# Fitting a nanobody to a lichenan-specific enzyme IIB

How can one binder satisfy exposed strand backbone, a helix mixing methionine with positive charges, and a nearby acidic patch? This site on the lichenan-specific enzyme IIB component of a bacterial phosphotransferase system poses all three problems. Every structure and binding change described here is a computational prediction, not an observation.

Target: MKILLVCAGGMSTSLVMKKIRAAFGEDEADWSVNADSVENLEQIIDDYDVVLLGPQIGYKKNQLLEMAKEKNKPLDVINSMDYGMGNGINILKQIKKMINK

Starting nanobody: QVQLQESGGGLVQTGGSLRLSCKASGRISRISSMAWSRQAPGKQREFVASIDVDVGRTYYSGSVKGRFTVSRDNAKETVYLQMNDLKPEDSAVYYCAADEVSYGFGSDDDYDYWGRGTQVTVSS

Folding the sequences together gives this model.
Amino acid sequence: MKILLVCAGGMSTSLVMKKIRAAFGEDEADWSVNADSVENLEQIIDDYDVVLLGPQIGYKKNQLLEMAKEKNKPLDVINSMDYGMGNGINILKQIKKMINK
Amino acid sequence: QVQLQESGGGLVQTGGSLRLSCKASGRISRISSMAWSRQAPGKQREFVASIDVDVGRTYYSGSVKGRFTVSRDNAKETVYLQMNDLKPEDSAVYYCAADEVSYGFGSDDDYDYWGRGTQVTVSS
Repeated sequence: MKILLVCAGGMSTSLVMKKIRAAFGEDEADWSVNADSVENLEQIIDDYDVVLLGPQIGYKKNQLLEMAKEKNKPLDVINSMDYGMGNGINILKQIKKMINK
Repeated sequence: QVQLQESGGGLVQTGGSLRLSCKASGRISRISSMAWSRQAPGKQREFVASIDVDVGRTYYSGSVKGRFTVSRDNAKETVYLQMNDLKPEDSAVYYCAADEVSYGFGSDDDYDYWGRGTQVTVSS
């Protein structure tokens, strides 16, 4: 699974990405955590399996969701409390629910 | 542990070209991105270019876009920086960096692994 985190251009999500990566177990051994700006999303979304929006661009969910559905890519906003706390375990659980349901 | 070794630095005339290499060794199976940064004397280290190891997507700073090209070998152990049309302001120590997550923003502040650097000097 290739996980894509999307945020506004120039914003760093490195801490959250590293917390998600650290939560990987044996079942996620070949998974990856990737980030890019929302401006690039439509051009790059086909390279990834699941898309998470940073809370700061959560307002863009409805706009982006139609494009993501057309490409069969799950897309949702990261839970804002888990993002703020860097709770990689909970964010990984959110990702797994998005992929399986 | 991941070890990074840069090579290919040297002295070159303005307008010339150099190709830098960075070989990764150790526990490299978890590496998702590799990057190049540079630091000139008296200046802060700045991002130059990066590549996603699996997908091969590349990112460049505005100052090098169109002149520099980052690439990787098929084994994903070595990353290259082809530097064309070199200018005196490109003179710096060039560092290789790597991380277990892939960044798409042109920032290297959070990379976990760093090489020792290789000097590039562009003469007027």

## Y103F and S107Y

What happens when CDR3 loses one hydroxyl and gains a ring elsewhere? The predicted effect is positive, and this becomes the current lead. Tyr103 hydrogen-bonds to target Lys18 and lies against Ser14 and Met17; Phe103 gives up that bond and rests on Ser14 and Lys18. Neither residue at 107 makes lasting contact, and the contacts leave the gain unexplained.

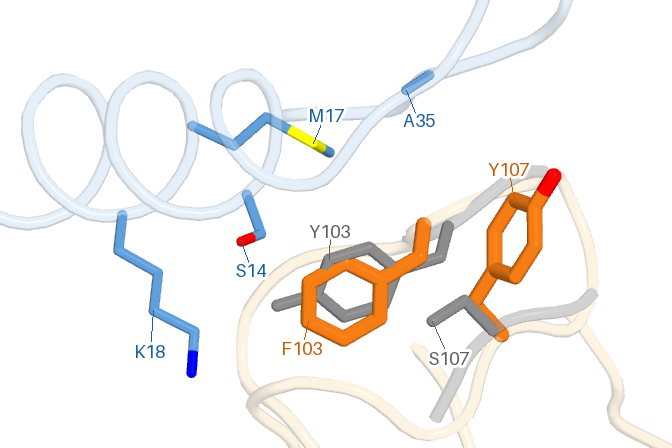
Y103F and S107Y, with old side chains gray, new ones orange, and target Ser14, Met17, Lys18 and Ala35 blue. The close-ups each come from a single predicted structure, whose polar contacts are dashed; the text goes by what most predictions agree on, which may be fewer bonds.

## Y59S, D99T and D112L

What if a CDR2 tyrosine shrinks and two CDR3 acids turn neutral? Predicted binding is far weaker, with no reliable placement. In the current lead, Tyr59 hydrogen-bonds to target Asp36, and both aspartates form salt bridges with target Lys18. Any of these losses could be responsible.

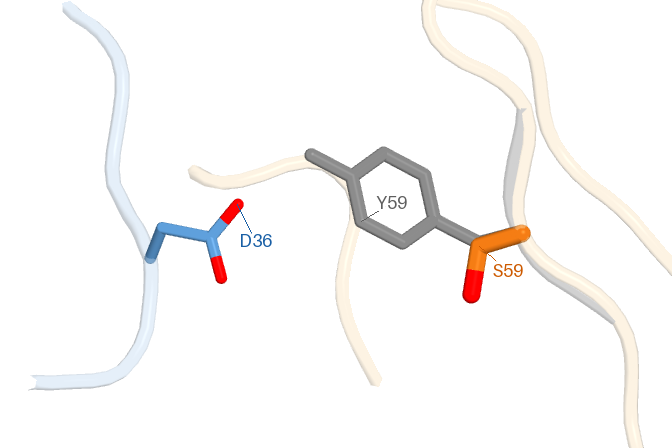
Y59S overlaid on the earlier pose, with target Asp36.

## D52N and S102A

How do an amide in CDR2 and an alanine in CDR3 fare? The pair is predicted to be neutral and is not kept. Asn52 hydrogen-bonds to target Asn34, which Asp52 only grazes. Position 102 retains its backbone bond to target Ala35 but loses the one to Val33, so gains and losses may cancel.

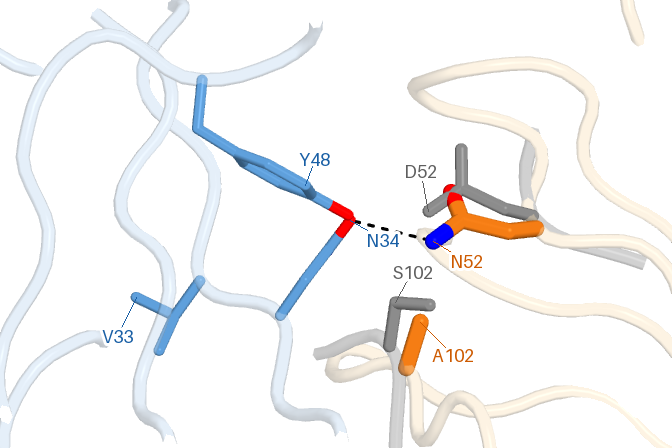
S102A and D52N with target Val33, Asn34 and Tyr48.

## D54M, D99N and G104E

What comes of removing two acids and adding another? The result is much less likely to bind, by the model, and its position is uncertain. Asp54 is peripheral, but Asp99 pairs with target Lys18, and Gly104 lies near target Asp36. A lost salt bridge and new repulsion are both plausible causes.

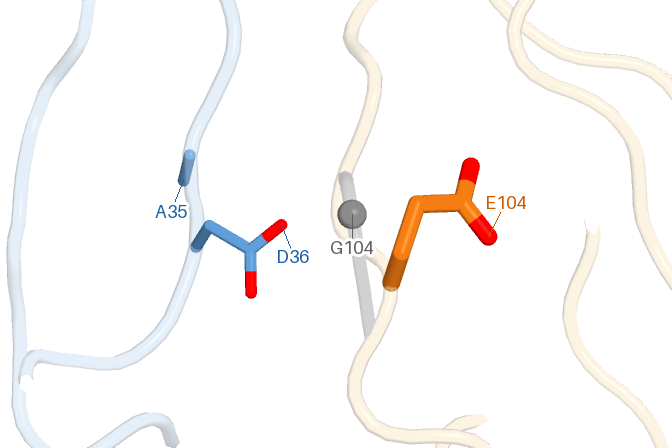
G104E with target Ala35 and Asp36.

## S32R, R57F and D109P

What does a substitution in each CDR do? This set is predicted to destabilize the complex greatly, leaving no dependable structure. Arg57 meets target Ile44, Asp47 and Tyr48, and phenylalanine cannot reproduce its salt bridge or hydrogen bond. Binder Ser32 and Asp109 make little contact, though added bulk or backbone rigidity could also hurt.

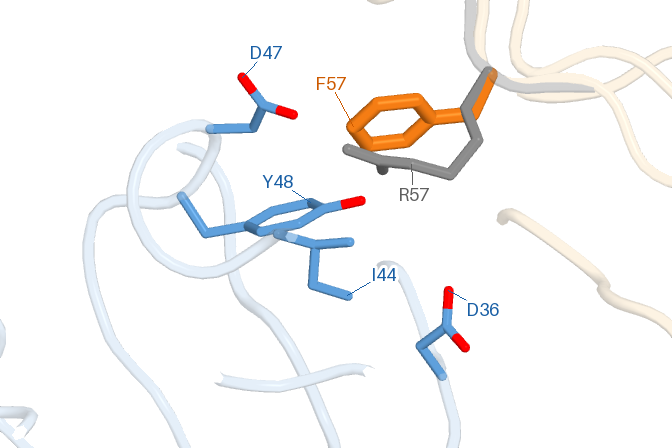
R57F overlaid on the earlier pose, with target Asp36, Ile44, Asp47 and Tyr48.

## S102A and G104A

How do two alanines suit the stretch of CDR3 beside the target strand? Here they are predicted to be strongly deleterious, and no clear binding mode emerges. Ser102 pairs with the backbone of target Val33 and Ala35, while Gly104 brushes Ala35 and Asp36. These contacts do not explain so large a loss.

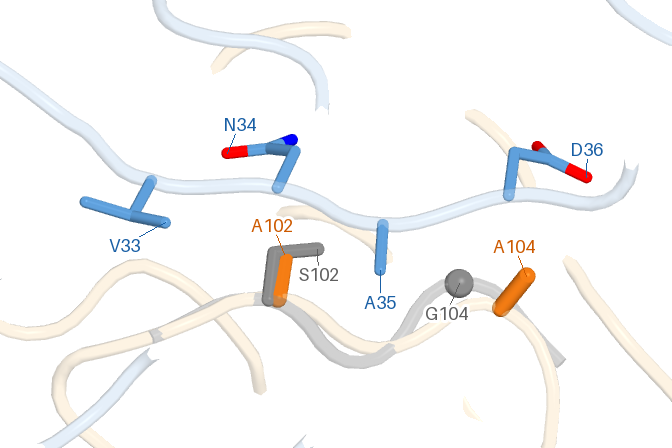
S102A and G104A with target Val33, Asn34, Ala35 and Asp36.

## R30K and G104S

What about lysine in CDR1 with serine in CDR3? Predicted binding is much weaker, and the pose is unresolved. Arg30 lies against target Arg21, and lysine preserves that like charge. Ser104 adds a hydroxyl near the target strand, perhaps without a partner, but neither substitution is tested alone.

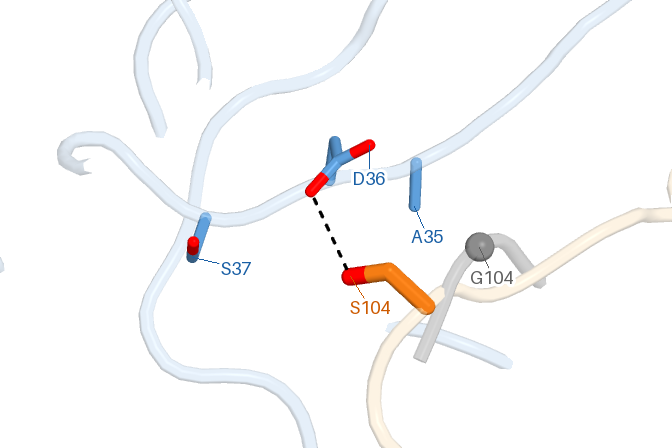
G104S with target Ala35, Asp36 and Ser37.

## S102N and Y111G

What if CDR3 gains an amide and sheds a ring? The predicted effect is negative. Asn102 keeps the backbone pairing and adds a hydrogen bond to target Asn34, yet Phe103 shifts off target Lys18 and Asp110 loses packing against target Ser14. Tyr111 has no stable target contact, so it may support the loop's shape.

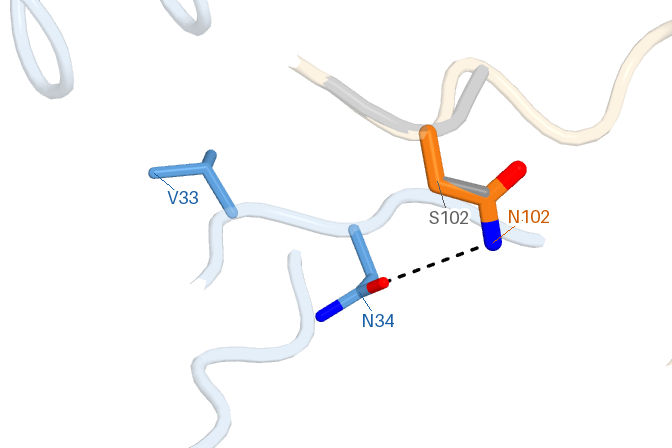
S102N with target Val33 and Asn34.

## D52N, S102A and G104A

How do these three familiar substitutions behave together? They are predicted to stabilize the complex, and all enter the current lead. Asn52 and Asp54 now hydrogen-bond to target Asn34. Ala102 keeps the strand pairing, while Ala104 bonds to target Ala35 through its backbone and touches Asp36.

Adding G104A to the neutral pair helps, and adding D52N rescues the two alanines. Perhaps Asn52 steadies an arrangement in which the extra methyl fits.

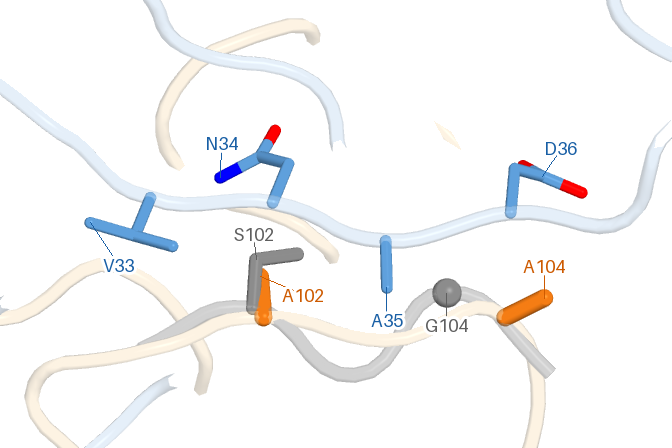
S102A and G104A with target Val33, Asn34, Ala35 and Asp36.

## S32D and Y59N

What follows from an acid in CDR1 and a shorter side chain in CDR2? The predicted effect is strongly negative. Binder Asp32 gains a hydrogen bond to the backbone of target Val33. However, Asn59 loses tyrosine's bond to target Asp36, and Asp54 releases target Asn34; these losses may outweigh the gain.

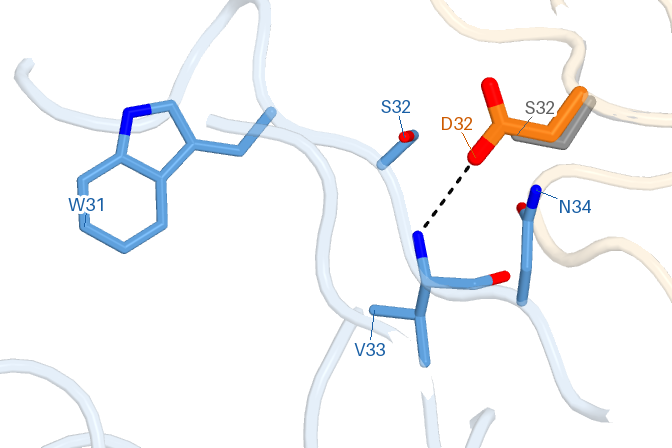
S32D with target Trp31, Ser32, Val33 and Asn34.

## A102L and F103Y

How does CDR3 respond to a leucine and a restored tyrosine? The variant is far less likely to bind, by the model, and cannot be placed reliably. Ala102 sits against the target strand, where leucine may crowd the pairing. Phe103 contacts target Ser14 and Met17, and its replacement may contribute.

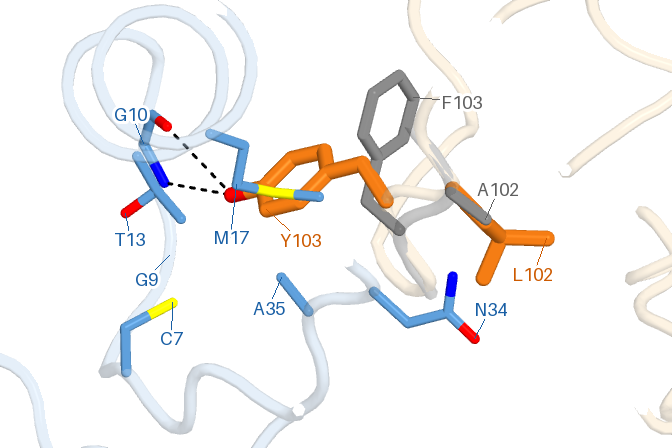
F103Y and A102L with target residues including Met17, Asn34 and Ala35.

## F103T, A104G and F105G

What happens when three consecutive CDR3 residues shrink? Predicted binding is weaker. Thr103 still touches target Ser14 and Met17, but position 104 loses target Asp36 and position 105 loses target Gly10. Ala102 also drops its bond to target Val33, suggesting a looser loop.

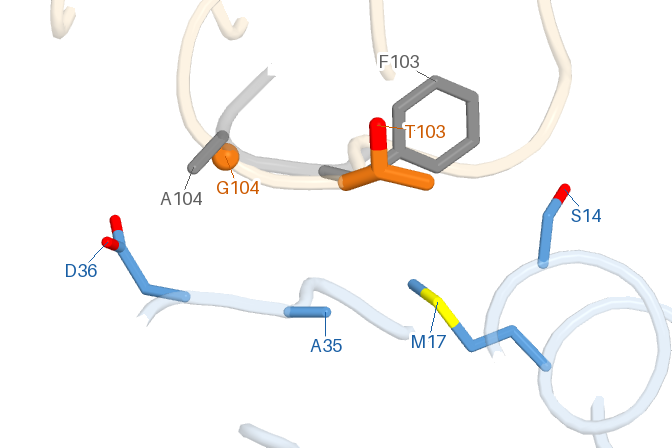
F103T and A104G with target Ser14, Met17, Ala35 and Asp36.

## N52D and A102T

What if aspartate returns to CDR2 while threonine enters CDR3? This round is predicted to be highly deleterious, with no trustworthy geometry. Aspartate may forfeit Asn52's bond to target Asn34, and branching at 102 may disturb pairing with target Val33 and Ala35.

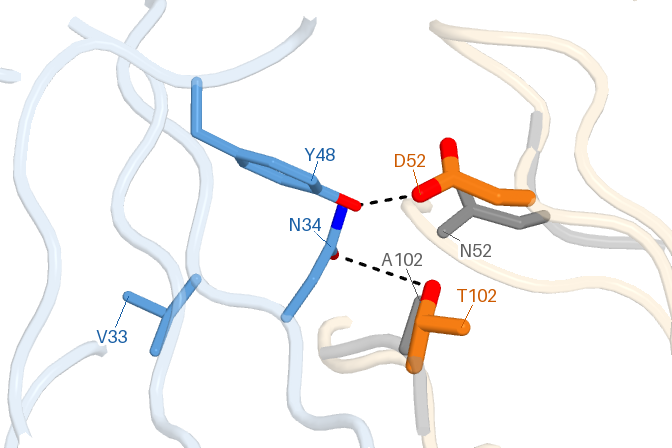
A102T and N52D with target Val33, Asn34 and Tyr48.

## S32W and D54E

How do larger side chains in CDR1 and CDR2 fare? They are predicted to destabilize the complex. Binder Trp32 leans on target Ser32, which the original serine scarcely reaches. Glu54 trades target Asn34 for Lys2 and Ser32, while Arg30 leaves target Arg21. The new contacts apparently do not repay the old.

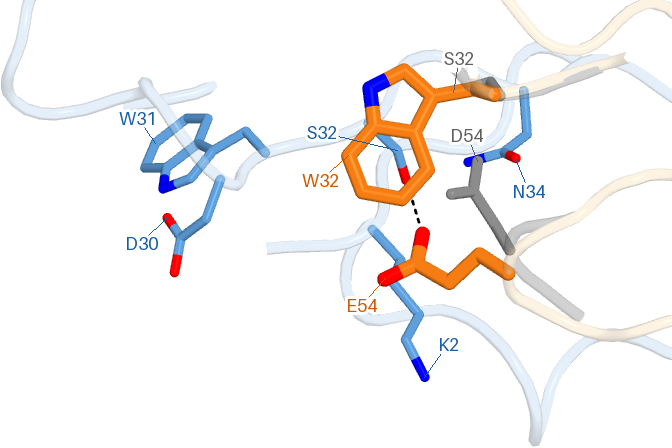
D54E and S32W with target Lys2, Asp30, Trp31, Ser32 and Asn34.

## D99E and E100M

What if one CDR3 acid lengthens and its neighbor becomes nonpolar? The predicted effect is negative. Glu99 preserves the salt bridge to target Lys18, but Met100 hardly reaches target Arg21, against which Glu100 rests. Val101 also loses Arg21, and Asp110 its bond to target Ser14, suggesting a poorer fit along the helix.

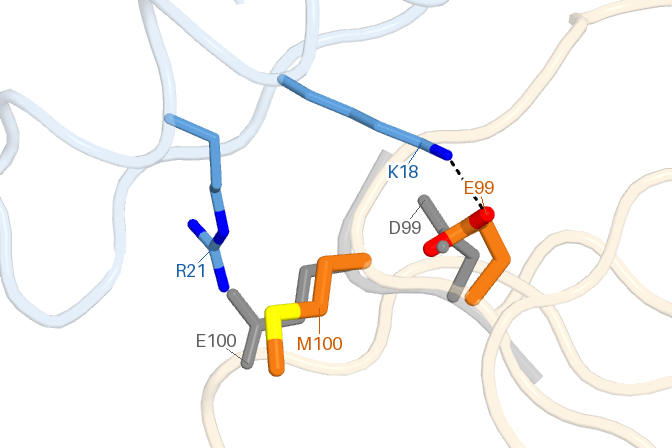
D99E and E100M with target Lys18 and Arg21.

## V53L and D54N

What do a leucine and an amide bring to CDR2? Predicted binding is stronger, and both join the current lead. Asp54 hydrogen-bonds to target Asn34, whereas Asn54 reaches both Asn34 and Ser32, plausibly because an amide can donate as well as accept. Neither residue at 53 holds the target, though an indirect contribution remains possible.

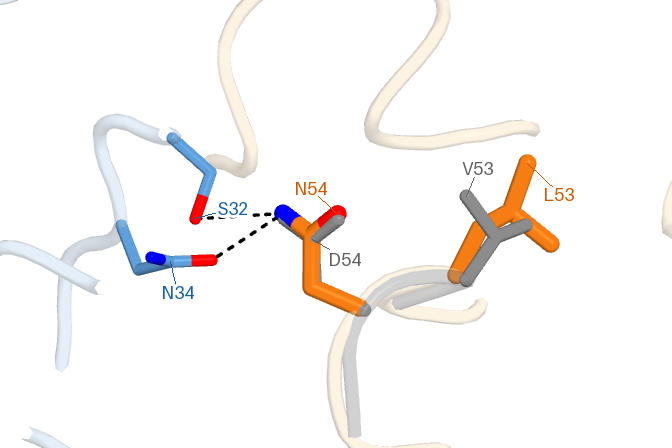
D54N and V53L with target Ser32 and Asn34.

## N54S and F103Y

How do hydroxyls serve at these CDR2 and CDR3 positions? They are predicted to be deleterious. Ser54 keeps the bond to target Ser32 but loses Asn34. Tyr103 exchanges target Lys18 for Met17, and Arg57 loses its salt bridge with target Asp36. The thinner polar network may explain the decline.

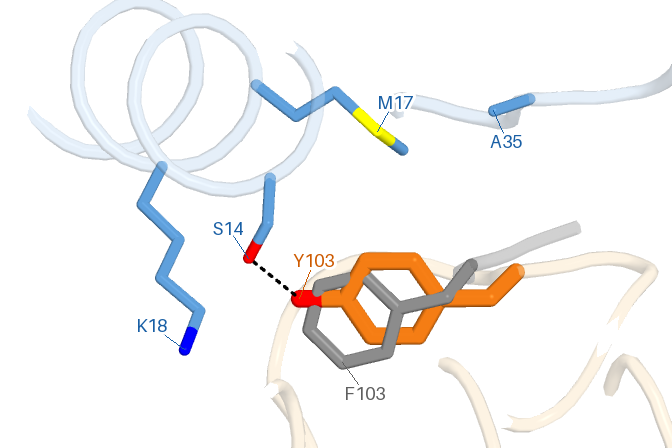
F103Y with target Ser14, Met17, Lys18 and Ala35.

## S32R and V55T

What about arginine in CDR1 with threonine in CDR2? Predicted binding is far weaker, with no settled pose. Val55 nestles against target Asp47 and Tyr48, where a hydroxyl may be costly to bury. Binder Ser32 only skims the target, and both rounds placing arginine there fare badly, possibly from crowding.

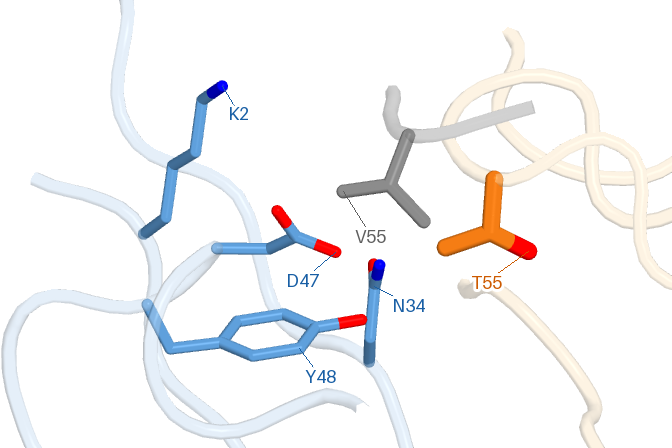
V55T overlaid on the earlier pose, with target Lys2, Asn34, Asp47 and Tyr48.

## R57Y, A102S and F103Y

What do three new hydroxyls across CDR2 and CDR3 do? The variant is less likely to bind, by the model. Tyr57 contacts target Ile44, Asp47 and Tyr48 but lacks arginine's salt bridge to Asp36. Ser102 preserves the strand pairing, and Tyr103 hydrogen-bonds to target Ser14 while leaving Lys18. The lost charge pair is one possible cause.

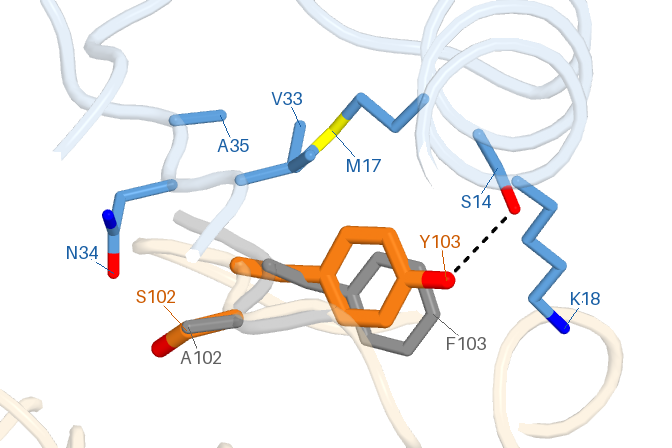
A102S and F103Y with target Ser14, Met17, Lys18, Val33, Asn34 and Ala35.

## What this target wants from a binder

The best design carries D52N, V53L, D54N, S102A, Y103F, G104A and S107Y. Its predicted binding is far stronger than the starting nanobody's, and its interface is modelled with confidence.

Final nanobody: QVQLQESGGGLVQTGGSLRLSCKASGRISRISSMAWSRQAPGKQREFVASINLNVGRTYYSGSVKGRFTVSRDNAKETVYLQMNDLKPEDSAVYYCAADEVAFAFGYDDDYDYWGRGTQVTVSS

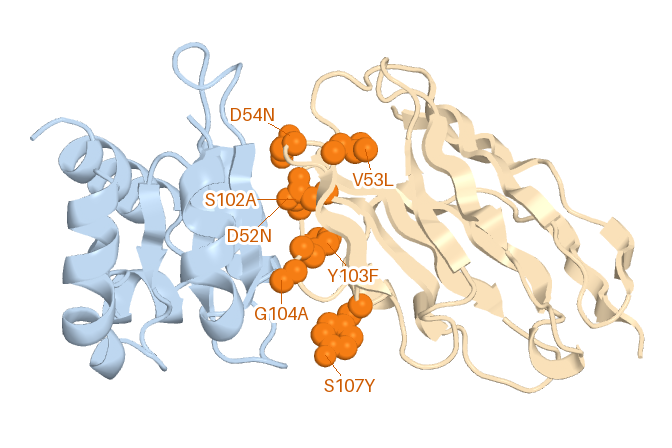
The final complex, with the target pale blue, the binder pale orange and substituted side chains as orange spheres.

Along the target strand, the predictions favor small residues and amides together. Binder Ala102 pairs with the backbone of target Val33 and Ala35, and Ala104 fits against Ala35 and Asp36. Binder Asn52 and Asn54 both hydrogen-bond to target Asn34.

On either side, they favor complementary charge with nonpolar packing. Binder Asp99 and Asp112 pair with target Lys18, Asp110 bonds to target Ser14, and Val101 and Phe103 cover that helix. Binder Arg57 and Tyr59 engage target Asp36, while Val55 meets target Asp47 and Tyr48.

They disfavor removing those charges, shortening Tyr59, placing bulk at binder positions 32 or 102, stripping CDR3 of its rings, and using the two alanines without Asn52. Because every round combines substitutions, most of these preferences remain inferences about groups of residues.